The site on this Mn-dependent transcriptional regulator from Halobacteria posed a problem of mixed chemistry. Much of it was loop, with acidic side chains and backbone polar groups lying among valines, leucines and an isoleucine. Covering nonpolar surface generally favors binding, but stripping water from the polar groups beside it costs energy unless they find new partners.

Target sequence: MADEMNSSDSDTPDAPEPLPALTPKMEDYLRRIYRLEQEADGRVSNSKIADRLGVTRASVTSMLSTLSNRGLIDRERYRPIRLTTEGEELALRVVRRHRLAETMLAELFEYAISEVDAEADILEHHLSNRLCREIERALDMPETDPHGDPIPDSNLDLPQSADVISLVEVDESASVKVTRILTQDDEVLEYLVSIGLEPAERLHLDEITPIGMVVLTIGDAGEQTSLPQRLAAQILVTPLDDP

The binder was a nanobody, which started as: EVQLVESGGGVVQPGGSLRLSCAASGFDVLLGNLYWYRQAAGIERELIASILIGGAIDYVDSVKGRFTISRDNSENTMYLQMNSLRAEDTGLYYCAKKHKFPTRRTDSDGGDYAVWGQGTLVTVSS

Co-folded model of the target and the binder:
Amino acid sequence: MADEMNSSDSDTPDAPEPLPALTPKMEDYLRRIYRLEQEADGRVSNSKIADRLGVTRASVTSMLSTLSNRGLIDRERYRPIRLTTEGEELALRVVRRHRLAETMLAELFEYAISEVDAEADILEHHLSNRLCREIERALDMPETDPHGDPIPDSNLDLPQSADVISLVEVDESASVKVTRILTQDDEVLEYLVSIGLEPAERLHLDEITPIGMVVLTIGDAGEQTSLPQRLAAQILVTPLDDP
Amino acid sequence: EVQLVESGGGVVQPGGSLRLSCAASGFDVLLGNLYWYRQAAGIERELIASILIGGAIDYVDSVKGRFTISRDNSENTMYLQMNSLRAEDTGLYYCAKKHKFPTRRTDSDGGDYAVWGQGTLVTVSS
């Protein structure tokens, strides 16, 4: 042990590391599996992993065997792939580096939201724990990245409040602020950005029609638009204190 | 038409394990703020674990390190993995979907909305 499971060393900036070092490729898989577990259907399969990483299914099969042998994923016949507790911890370390890098690129270097992911994919493998802490401090301890996704803290805890809900649960005539958009479909994301619907933006919910369209106004003087309820469900919001 | 159905309860010896399930219908489990409660005989329901939309997780101290909350979106189900069970863990376990935001529906608390399951019984007996 491992046990190493020291009594909580939560004041220490870096988590203890009882496991062998991971390769960048293993880190890509762990982060991608973590993200796939968060998608609406939640099913993590070899074909989804191959598609999202741009690799062959044979390569996926080989890497999943490696990850399973290291105890980082559970893999059973006819069941979705899942991270183990240890796999999730390691995945969250990569997620933290990725989301801090994205936030740095957007806030300090004026990258567009559509540009940060590709650069962060490279940087995430090479950021030291110390550099992550310094980035975090320089950004004034950000809780979310440019996409509105929560940034794990140095203890790998995810900050978020219980008052984040889906847009479809908001009452008519309420005003809310966009915190996160859950879909990873690039074409849908591009459309939402084109109409001004992105993290931090203000929405006013004008009407939910009987046929399931959500009618809303984006921004202070924005145009009225409508979204199908299925898409609106993927948009996470928090209250605005009485605009 | 939001509904929650718990299952997986049973009788187990101290130190044993159980996995409870909370099957959801009428909403996507990723898109809800979800909670596990337990109720021992003669005591009010106690919140023991939460998993919020966006993934934040919290536990009450008495179960921390022993219980793990999770979700399986392919089955639209929330889980509570309970390890190292103790006699004081005996009780009726409920899952709940709650939010504190204004909604289209009103409950007795004005802004609060909660849906509860029927409960599943866990008995830890020596």
């Amino acid at each position: 042990m491992a046990d190493e499971m020291n009594s909580s060393d939560s004041d220490t900036p870096d988590a203890p590391e009882p496991l062998p070092a991971l390769t960048p490729k293993m880190e890509d898989y762990l982060r991608r599996i973590y993200r796939l577990e968060q998608e609406a259907d939640g099913r993590v399969s070899n074909s989804k992993i191959a598609d999202r990483l741009g690799v062959t299914r044979a390569s996926v099969t080989s890497m999943l065997s490696t990850l399973s042998n290291r105890g980082l994923i559970d893999r059973e016949r006819y069941r979705p792939i899942r991270l183990t507790t240890e796999g999730e911890e390691l995945a969250l370390r990569v997620v933290r580096r990725h989301r801090l890098a994205e936030t740095m690129l957007a806030e300090l270097f004026e990258y567009a939201i559509s540009e940060v992911d590709a650069e962060a994919d490279i940087l995430e493998h090479h950021l030291s724990n110390r550099l992550c802490r310094e980035i975090e401090r320089a950004l004034d301890m950000p809780e979310t990245d440019p996409h509105g996704d929560p940034i794990p803290d140095s203890n790998l805890d995810l900050p978020q409040s219980a008052d984040v809900i889906s847009l479809v649960e908001v009452d008519e005539s309420a005003s809310v602020k966009v915190t996160r958009i859950l879909t990873q479909d690039d074409e849908v994301l591009e459309y939402l950005v084109s109409i001004g619907l992105e993290p931090a933006e203000r929405l006013h919910l004008d009407e939910i029609t009987p046929i399931g369209m959500v009618v809303l106004t984006i921004g202070d003087a924005g145009e009225q638009t409508s979204l199908p309820q299925r898409l609106a469900a993927q948009i996470l919001v928090t209250p605005l204190d009485d605009p | 038409e939001v509904q929650l159905v718990e299952s997986g309860g049973g009788v187990v010896q101290p130190g044993g394990s159980l996995r409870l399930s909370c099957a959801a219908s009428g909403f996507d489990v990723l898109l809800g703020n979800l909670y596990w409660y337990r109720q021992a005989a003669g005591i009010e329901r106690e919140l023991i674990a939460s998993i919020l939309i966006g993934g934040a997780i919290d536990y009450v101290d008495s179960v921390k390190g022993r219980f793990t909350i999770s979700r399986d979106n392919s089955e639209n189900t929330m889980y509570l993995q309970m390890n190292s069970l103790r006699a004081e863990d005996t009780g009726l376990y409920y899952c709940a979907k709650k939010h504190k935001f204004p909604t289209r529906r009103t409950d007795s608390d004005g802004g609060d909305y909660a849906v509860w399951g029927q409960g599943t019984l866990v008995t830890v007996s020596s």

Numbering runs sequentially along each chain and follows no antibody scheme. All structures and outcomes here were computed, and none was confirmed by experiment. Each design was built on, and compared with, the best so far, called the incumbent.

## Design 1: position 101

With p.Phe101Tyr, computed binding went down. In the binder's CDR3 loop, Phe101 had rested against target Ile165, Val176, Thr238 and Pro239, whereas the variant could not be placed reliably. This largely nonpolar patch may have offered tyrosine's hydroxyl no partner.

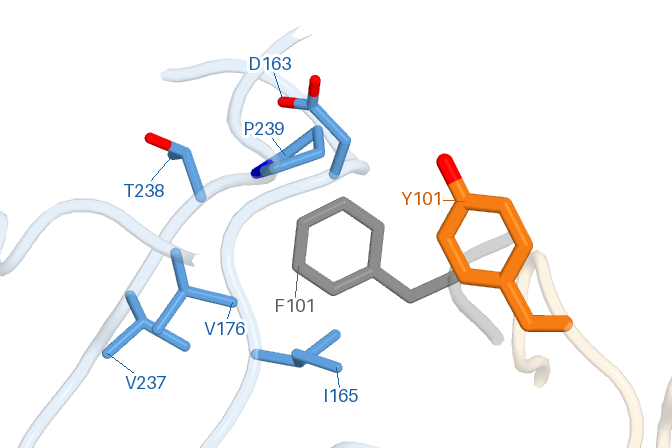
The p.Phe101Tyr variant is laid onto the earlier pose, with the old side chain gray, the new one orange and target residues, including Ile165 and Val176, blue. These views use one predicted model apiece and draw its polar contacts as dashes; the text follows the consensus of the predictions, so the two can differ.

## Design 2: position 105

Computed binding went up with p.Arg105Asn, which became the incumbent. The CDR3 arginine had only grazed target Asp171, and asparagine made no lasting contact. Elsewhere, binder Asn73 gained a hydrogen bond to the backbone of target Asp41, while binder Ile53 lost its packing against target Val164. The benefit may have been indirect, since the local contacts did not explain it.

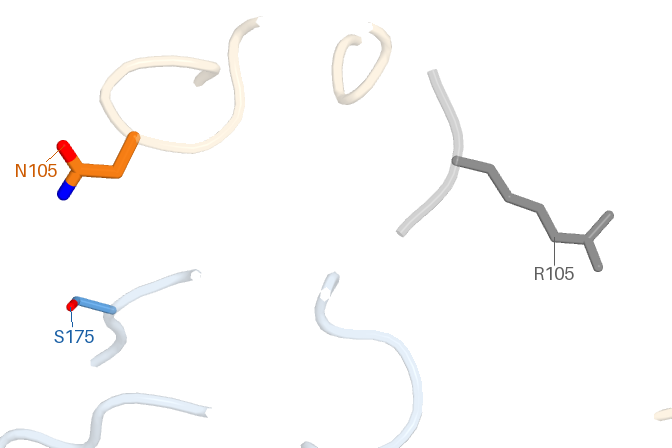
The p.Arg105Asn substitution appears near target Ser175, with the old binder laid onto the new pose.

## Design 3: position 31

The CDR1 substitution p.Leu31Tyr sent computed binding down. Tyrosine kept leucine's contact with target Ala233 and also reached target Ala40. However, among other changes, binder Asn73 lost its new hydrogen bond and binder Leu52 left target Ser161. The larger ring perhaps made its extra contact at the expense of the wider fit.

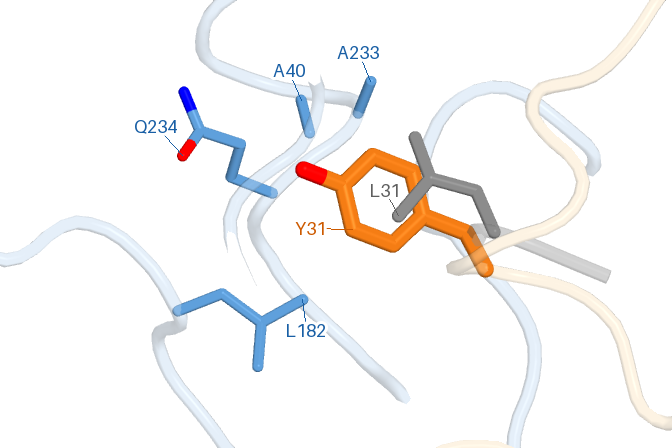
Target Ala40 and Ala233 are drawn beside p.Leu31Tyr.

## Design 4: position 58

After p.Asp58Tyr, computed binding went down sharply. Asp58, in CDR2, had scarcely met target Gln160, yet the variant had no dependable pose. So faint a contact did not account for the loss.

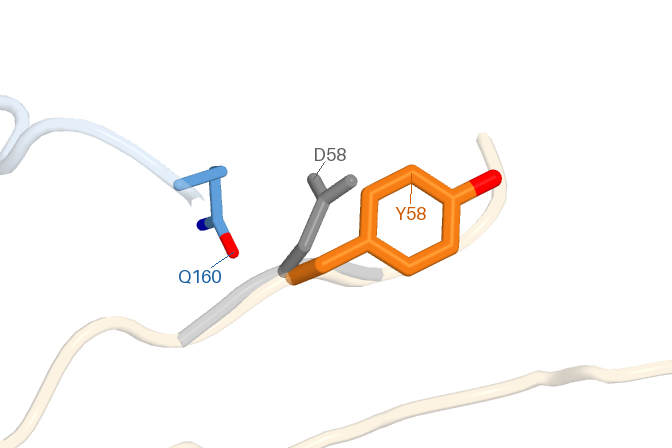
The p.Asp58Tyr variant is overlaid on the earlier pose near target Gln160.

## Design 5: position 52

Computed binding went far down with p.Leu52Glu. The CDR2 leucine had lain along target Gln160, Ser161 and Ala162, and no convincing complex emerged with glutamate. A likely reason was the cost of burying a negative charge against a loop that offered no positive one.

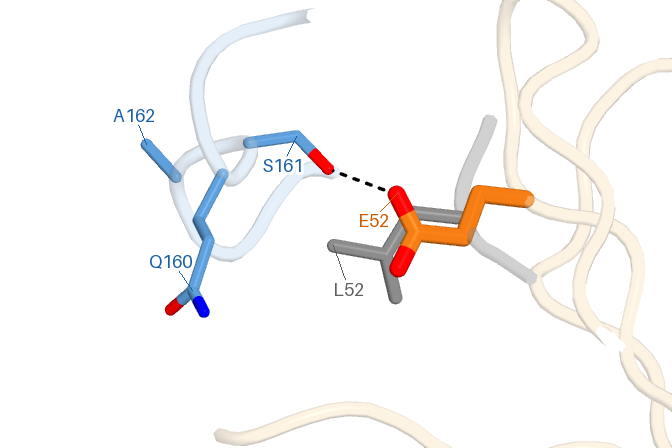
The p.Leu52Glu substitution is shown with target Gln160, Ser161 and Ala162.

## Design 6: positions 28 and 52

The pair p.Asp28Pro + p.Leu52Glu also drove computed binding far down, leaving the pose uncertain. Binder Asp28, in CDR1, had merely brushed target Ala40. Replacing Leu52 along the target loop had been very damaging alone, so proline's own effect could not be read.

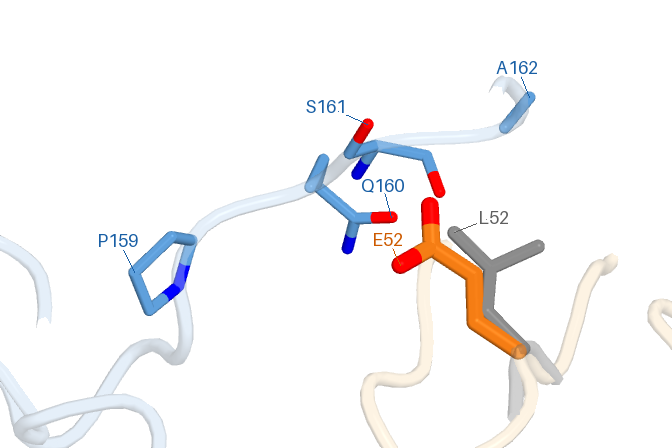
Here p.Leu52Glu is laid onto the earlier pose beside target Pro159 through Ala162.

## Design 7: position 56

With p.Ala56Lys, computed binding went down steeply. The small CDR2 alanine had sat against target Gln160, and the lysine variant found no reliable placement. A positive charge can look attractive against an acidic protein, but this spot probably lacked room for it.

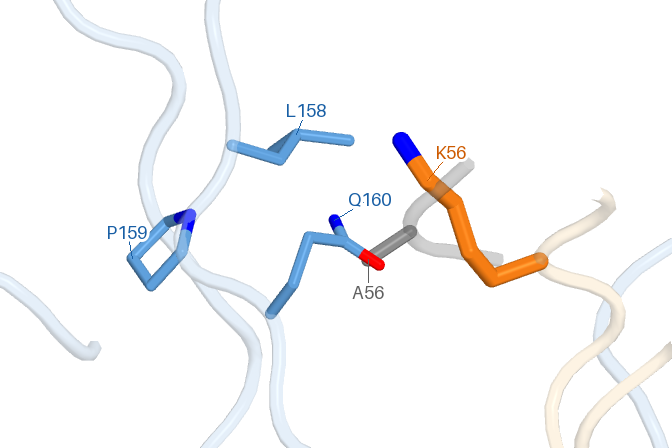
Target Leu158, Pro159 and Gln160 accompany p.Ala56Lys.

## Design 8: position 55

The substitution p.Gly55Tyr left computed binding about level, and the incumbent stayed. The CDR2 glycine had skimmed target Gln38 and Leu158; tyrosine touched target Gln38, Pro159, Ser161, Val164 and Arg180, again only lightly. As the pose shifted, the backbone of binder Gly54 gained a hydrogen bond to target Arg180, but binder Leu52 lost packing and binder Asn73 lost its hydrogen bond. Gains and losses may have cancelled.

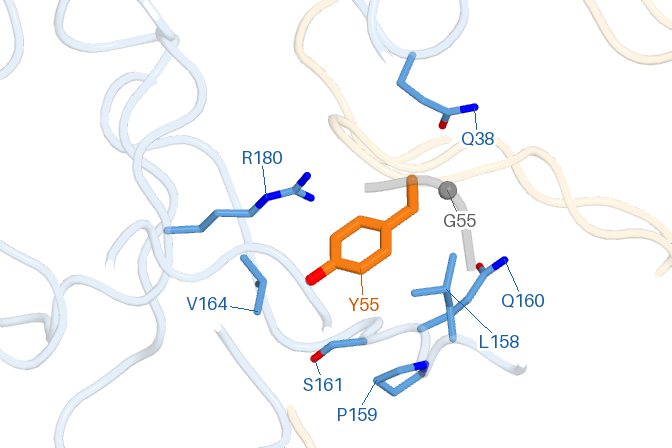
The p.Gly55Tyr substitution is drawn among target residues including Gln38, Pro159 and Arg180.

## Design 9: position 99

Computed binding went down with p.His99Met. The CDR3 histidine had packed against target Ile165, whereas methionine only glanced off target Glu169. Although more hydrophobic, the flexible chain apparently could not replace the ring's shape.

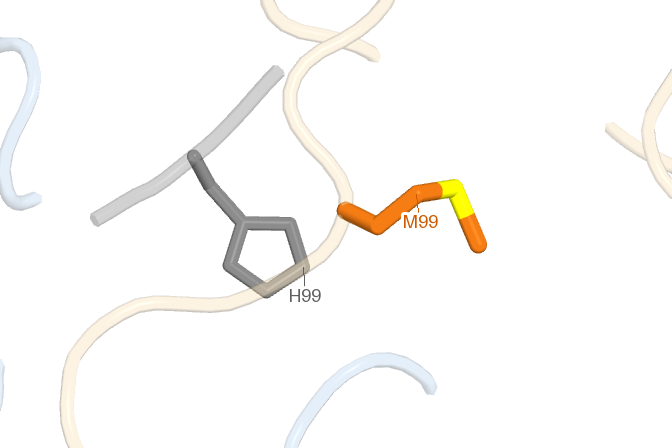
For p.His99Met, the old binder is laid onto the new pose, with no target residue close enough to draw.

## Design 10: positions 54 and 106

With p.Gly54Asn + p.Thr106Ala, computed binding went up greatly, and both substitutions joined Asn105 in the incumbent. In CDR2, Gly54 had made only marginal contact with target Tyr34, Gln38, Leu158 and Arg180; Asn54 hydrogen-bonded to the backbone of target Pro159. A side-chain amide suits such a loop because it can donate to a free carbonyl without adding charge.

In CDR3, neither residue at 106 held a steady contact, though binder Thr103 gained packing against target Asp171. The new hydrogen bond was a plausible contributor, but neither substitution was tested alone.

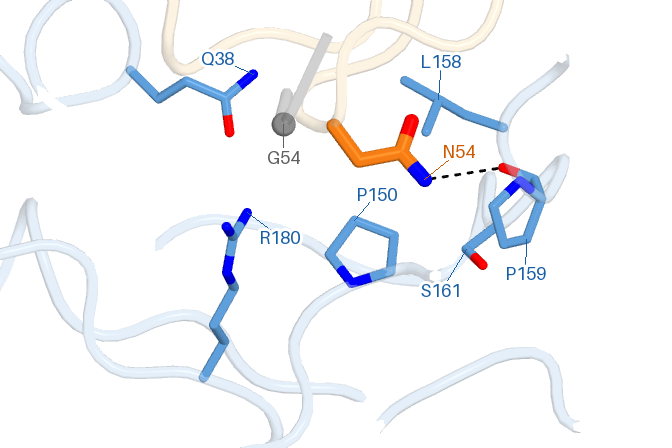
The p.Gly54Asn substitution is shown with target residues including Leu158, Pro159 and Arg180.

## Design 11: positions 52 and 57

Computed binding went down heavily with p.Leu52Met + p.Ile57Phe, and no trustworthy pose remained. Binder Leu52 had covered target Gln160 through Ala162, while the backbone of binder Ile57 hydrogen-bonded to that same glutamine. Both replacements were nonpolar, suggesting that shape mattered here, though their effects could not be separated.

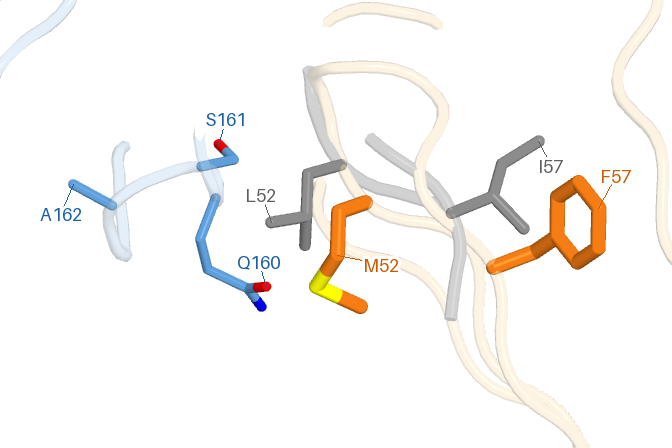
Target Gln160, Ser161 and Ala162 appear with p.Leu52Met + p.Ile57Phe.

## Design 12: position 52

Made on the current incumbent, p.Leu52Glu again took computed binding far down. Leucine's packing on target Gln160 through Ala162 gave way to an unresolved pose. Binder Asn54 and Ala106 evidently did not make the charge tolerable.

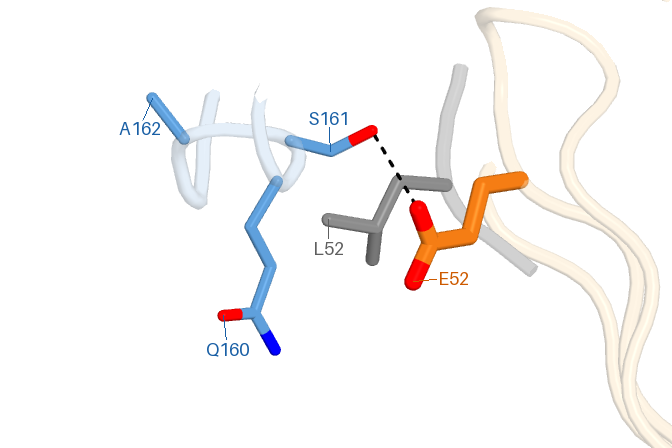
The close-up shows p.Leu52Glu beside target Gln160 through Ala162.

## Design 13: position 56

Computed binding went a long way down with p.Ala56Asn. Alanine had fitted against target Leu158 and Gln160, and the variant could not be positioned with confidence. Since neutral asparagine fared like charged lysine, size was the simpler explanation.

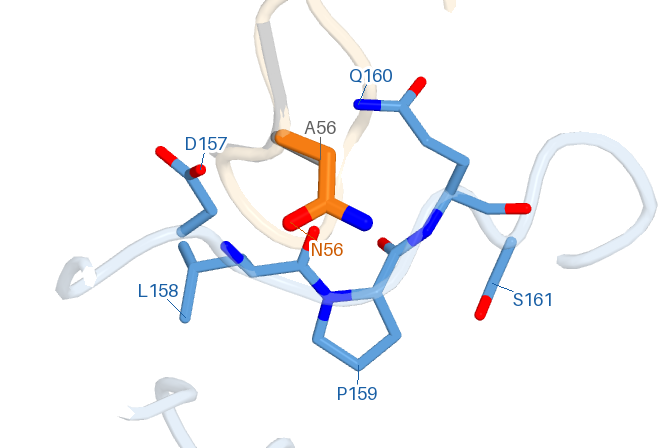
The p.Ala56Asn variant is superimposed on the earlier pose near target Asp157 through Ser161.

## Design 14: positions 28 and 56

Combining p.Asp28Tyr + p.Ala56Leu pushed computed binding far down, with no credible pose. Binder Asp28 had been at the fringe of target Ala40 and Asp41, while binder Ala56 packed against target Leu158 and Gln160. Crowding by leucine would fit the earlier results, although tyrosine may have contributed.

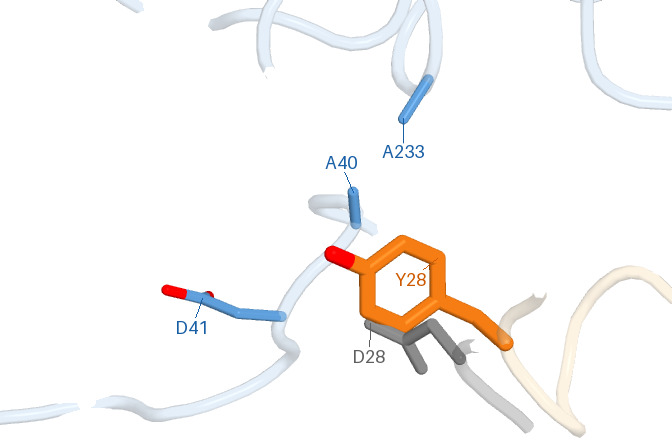
Target Ala40, Asp41 and Ala233 are shown around p.Asp28Tyr.

## Design 15: positions 100 and 101

Computed binding held roughly steady with p.Lys100Leu + p.Phe101Leu, so the incumbent was kept. Binder Lys100 had lightly touched target Asp163 and Pro239, and binder Phe101 had occupied the patch around target Ile165. In the variant's different pose, Leu100 packed against target Glu187, Val188 and Tyr191, its backbone hydrogen-bonding to that glutamate, while Leu101 met target Glu190, Tyr191 and Ser194. The tie therefore did not show that leucine could fill phenylalanine's original place.

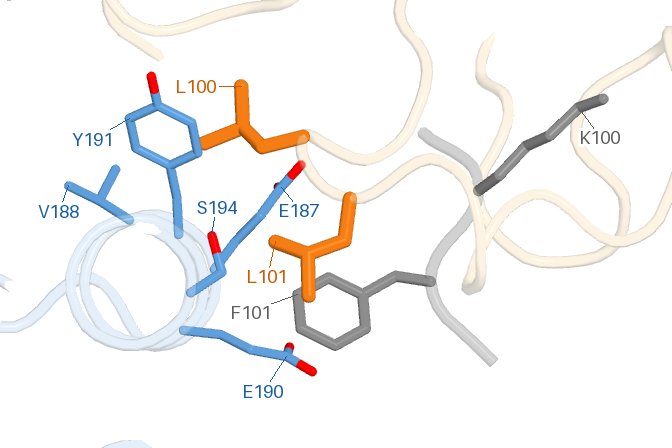
The pair p.Lys100Leu + p.Phe101Leu appears near target Glu187, Glu190 and Tyr191, with the old binder laid onto the new pose.

## Design 16: positions 56 and 97

With p.Ala56Met + p.Lys97Arg, computed binding went down sharply and the placement became unreliable. In CDR3, Lys97 had formed a salt bridge with target Glu169. Arginine kept the charge but changed its geometry, while methionine added bulk where alanine had met target Leu158 and Gln160. That bulk might have sufficed, leaving arginine's effect unknown.

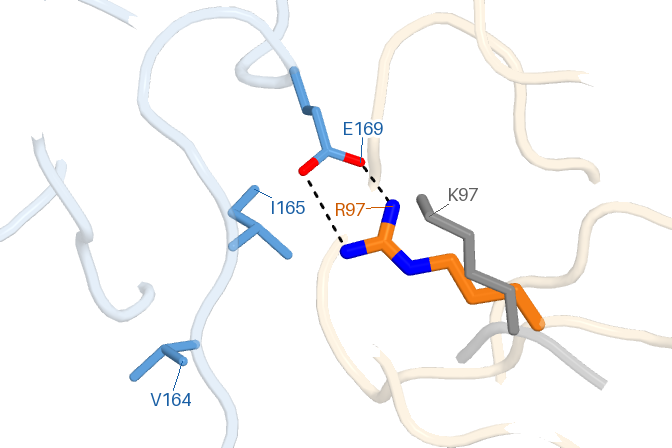
The p.Lys97Arg substitution is drawn with target Val164, Ile165 and Glu169.

## Design 17: positions 103 and 105

The CDR3 pair p.Thr103Asn + p.Asn105Leu brought computed binding far down and yielded no clear pose. Binder Thr103 had both packed against and hydrogen-bonded to target Asp171, whereas binder Asn105 had no stable partner. Losing threonine's fit, altering the loop with leucine, or both could have been responsible.

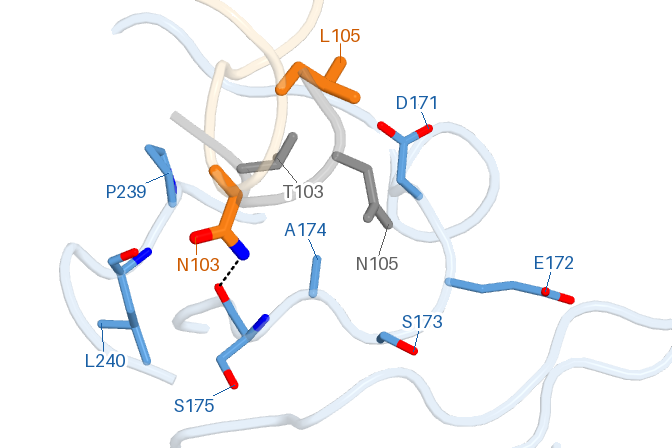
Target residues including Asp171 and Ser175 are shown with p.Thr103Asn + p.Asn105Leu.

## What the predictions favored

Design 10 ranked best overall, carrying p.Gly54Asn + p.Arg105Asn + p.Thr106Ala. Its computed binding was far above that of the start, and its interface was predicted with moderate confidence.

Final sequence: EVQLVESGGGVVQPGGSLRLSCAASGFDVLLGNLYWYRQAAGIERELIASILINGAIDYVDSVKGRFTISRDNSENTMYLQMNSLRAEDTGLYYCAKKHKFPTRNADSDGGDYAVWGQGTLVTVSS

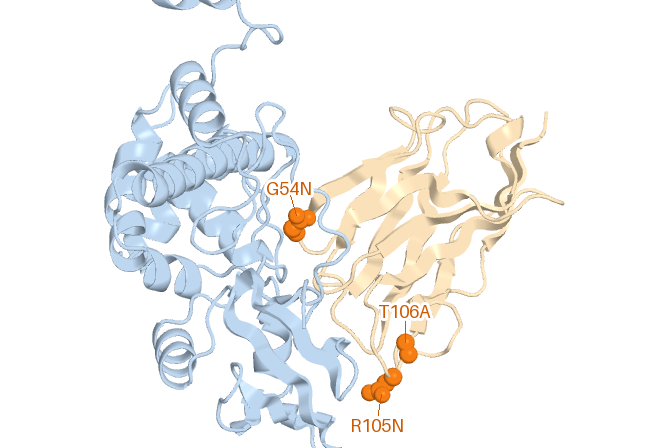
The whole final complex shows the target in pale blue and the binder in pale orange, with side chains that differ from the start as orange spheres.

The predictions favored a binder fitted closely to the target loop from Leu158 to Val164. On the binder, that meant nonpolar leucine at 52, small alanine at 56, a backbone hydrogen bond from Ile57, and amides at 33 and 54 to pair with target backbone, although Asn54 was only assessed together with Ala106.

Around target Ile165, the preferred binder supplied aliphatic Ile53 and the rings of His99 and Phe101, while its Leu31 met target Ala233. Polar pairs completed the interface, though none was tested in isolation: binder Lys97 with target Glu169, binder Asp72 with target Arg82, binder Thr103 with target Asp171, and binder Asn73 with the backbone of target Asp41.

In the binder, the predictions preferred asparagine to arginine at 105 and argued against glutamate at 52, larger side chains at 56, methionine at 99, and tyrosine at 31, 58 or 101.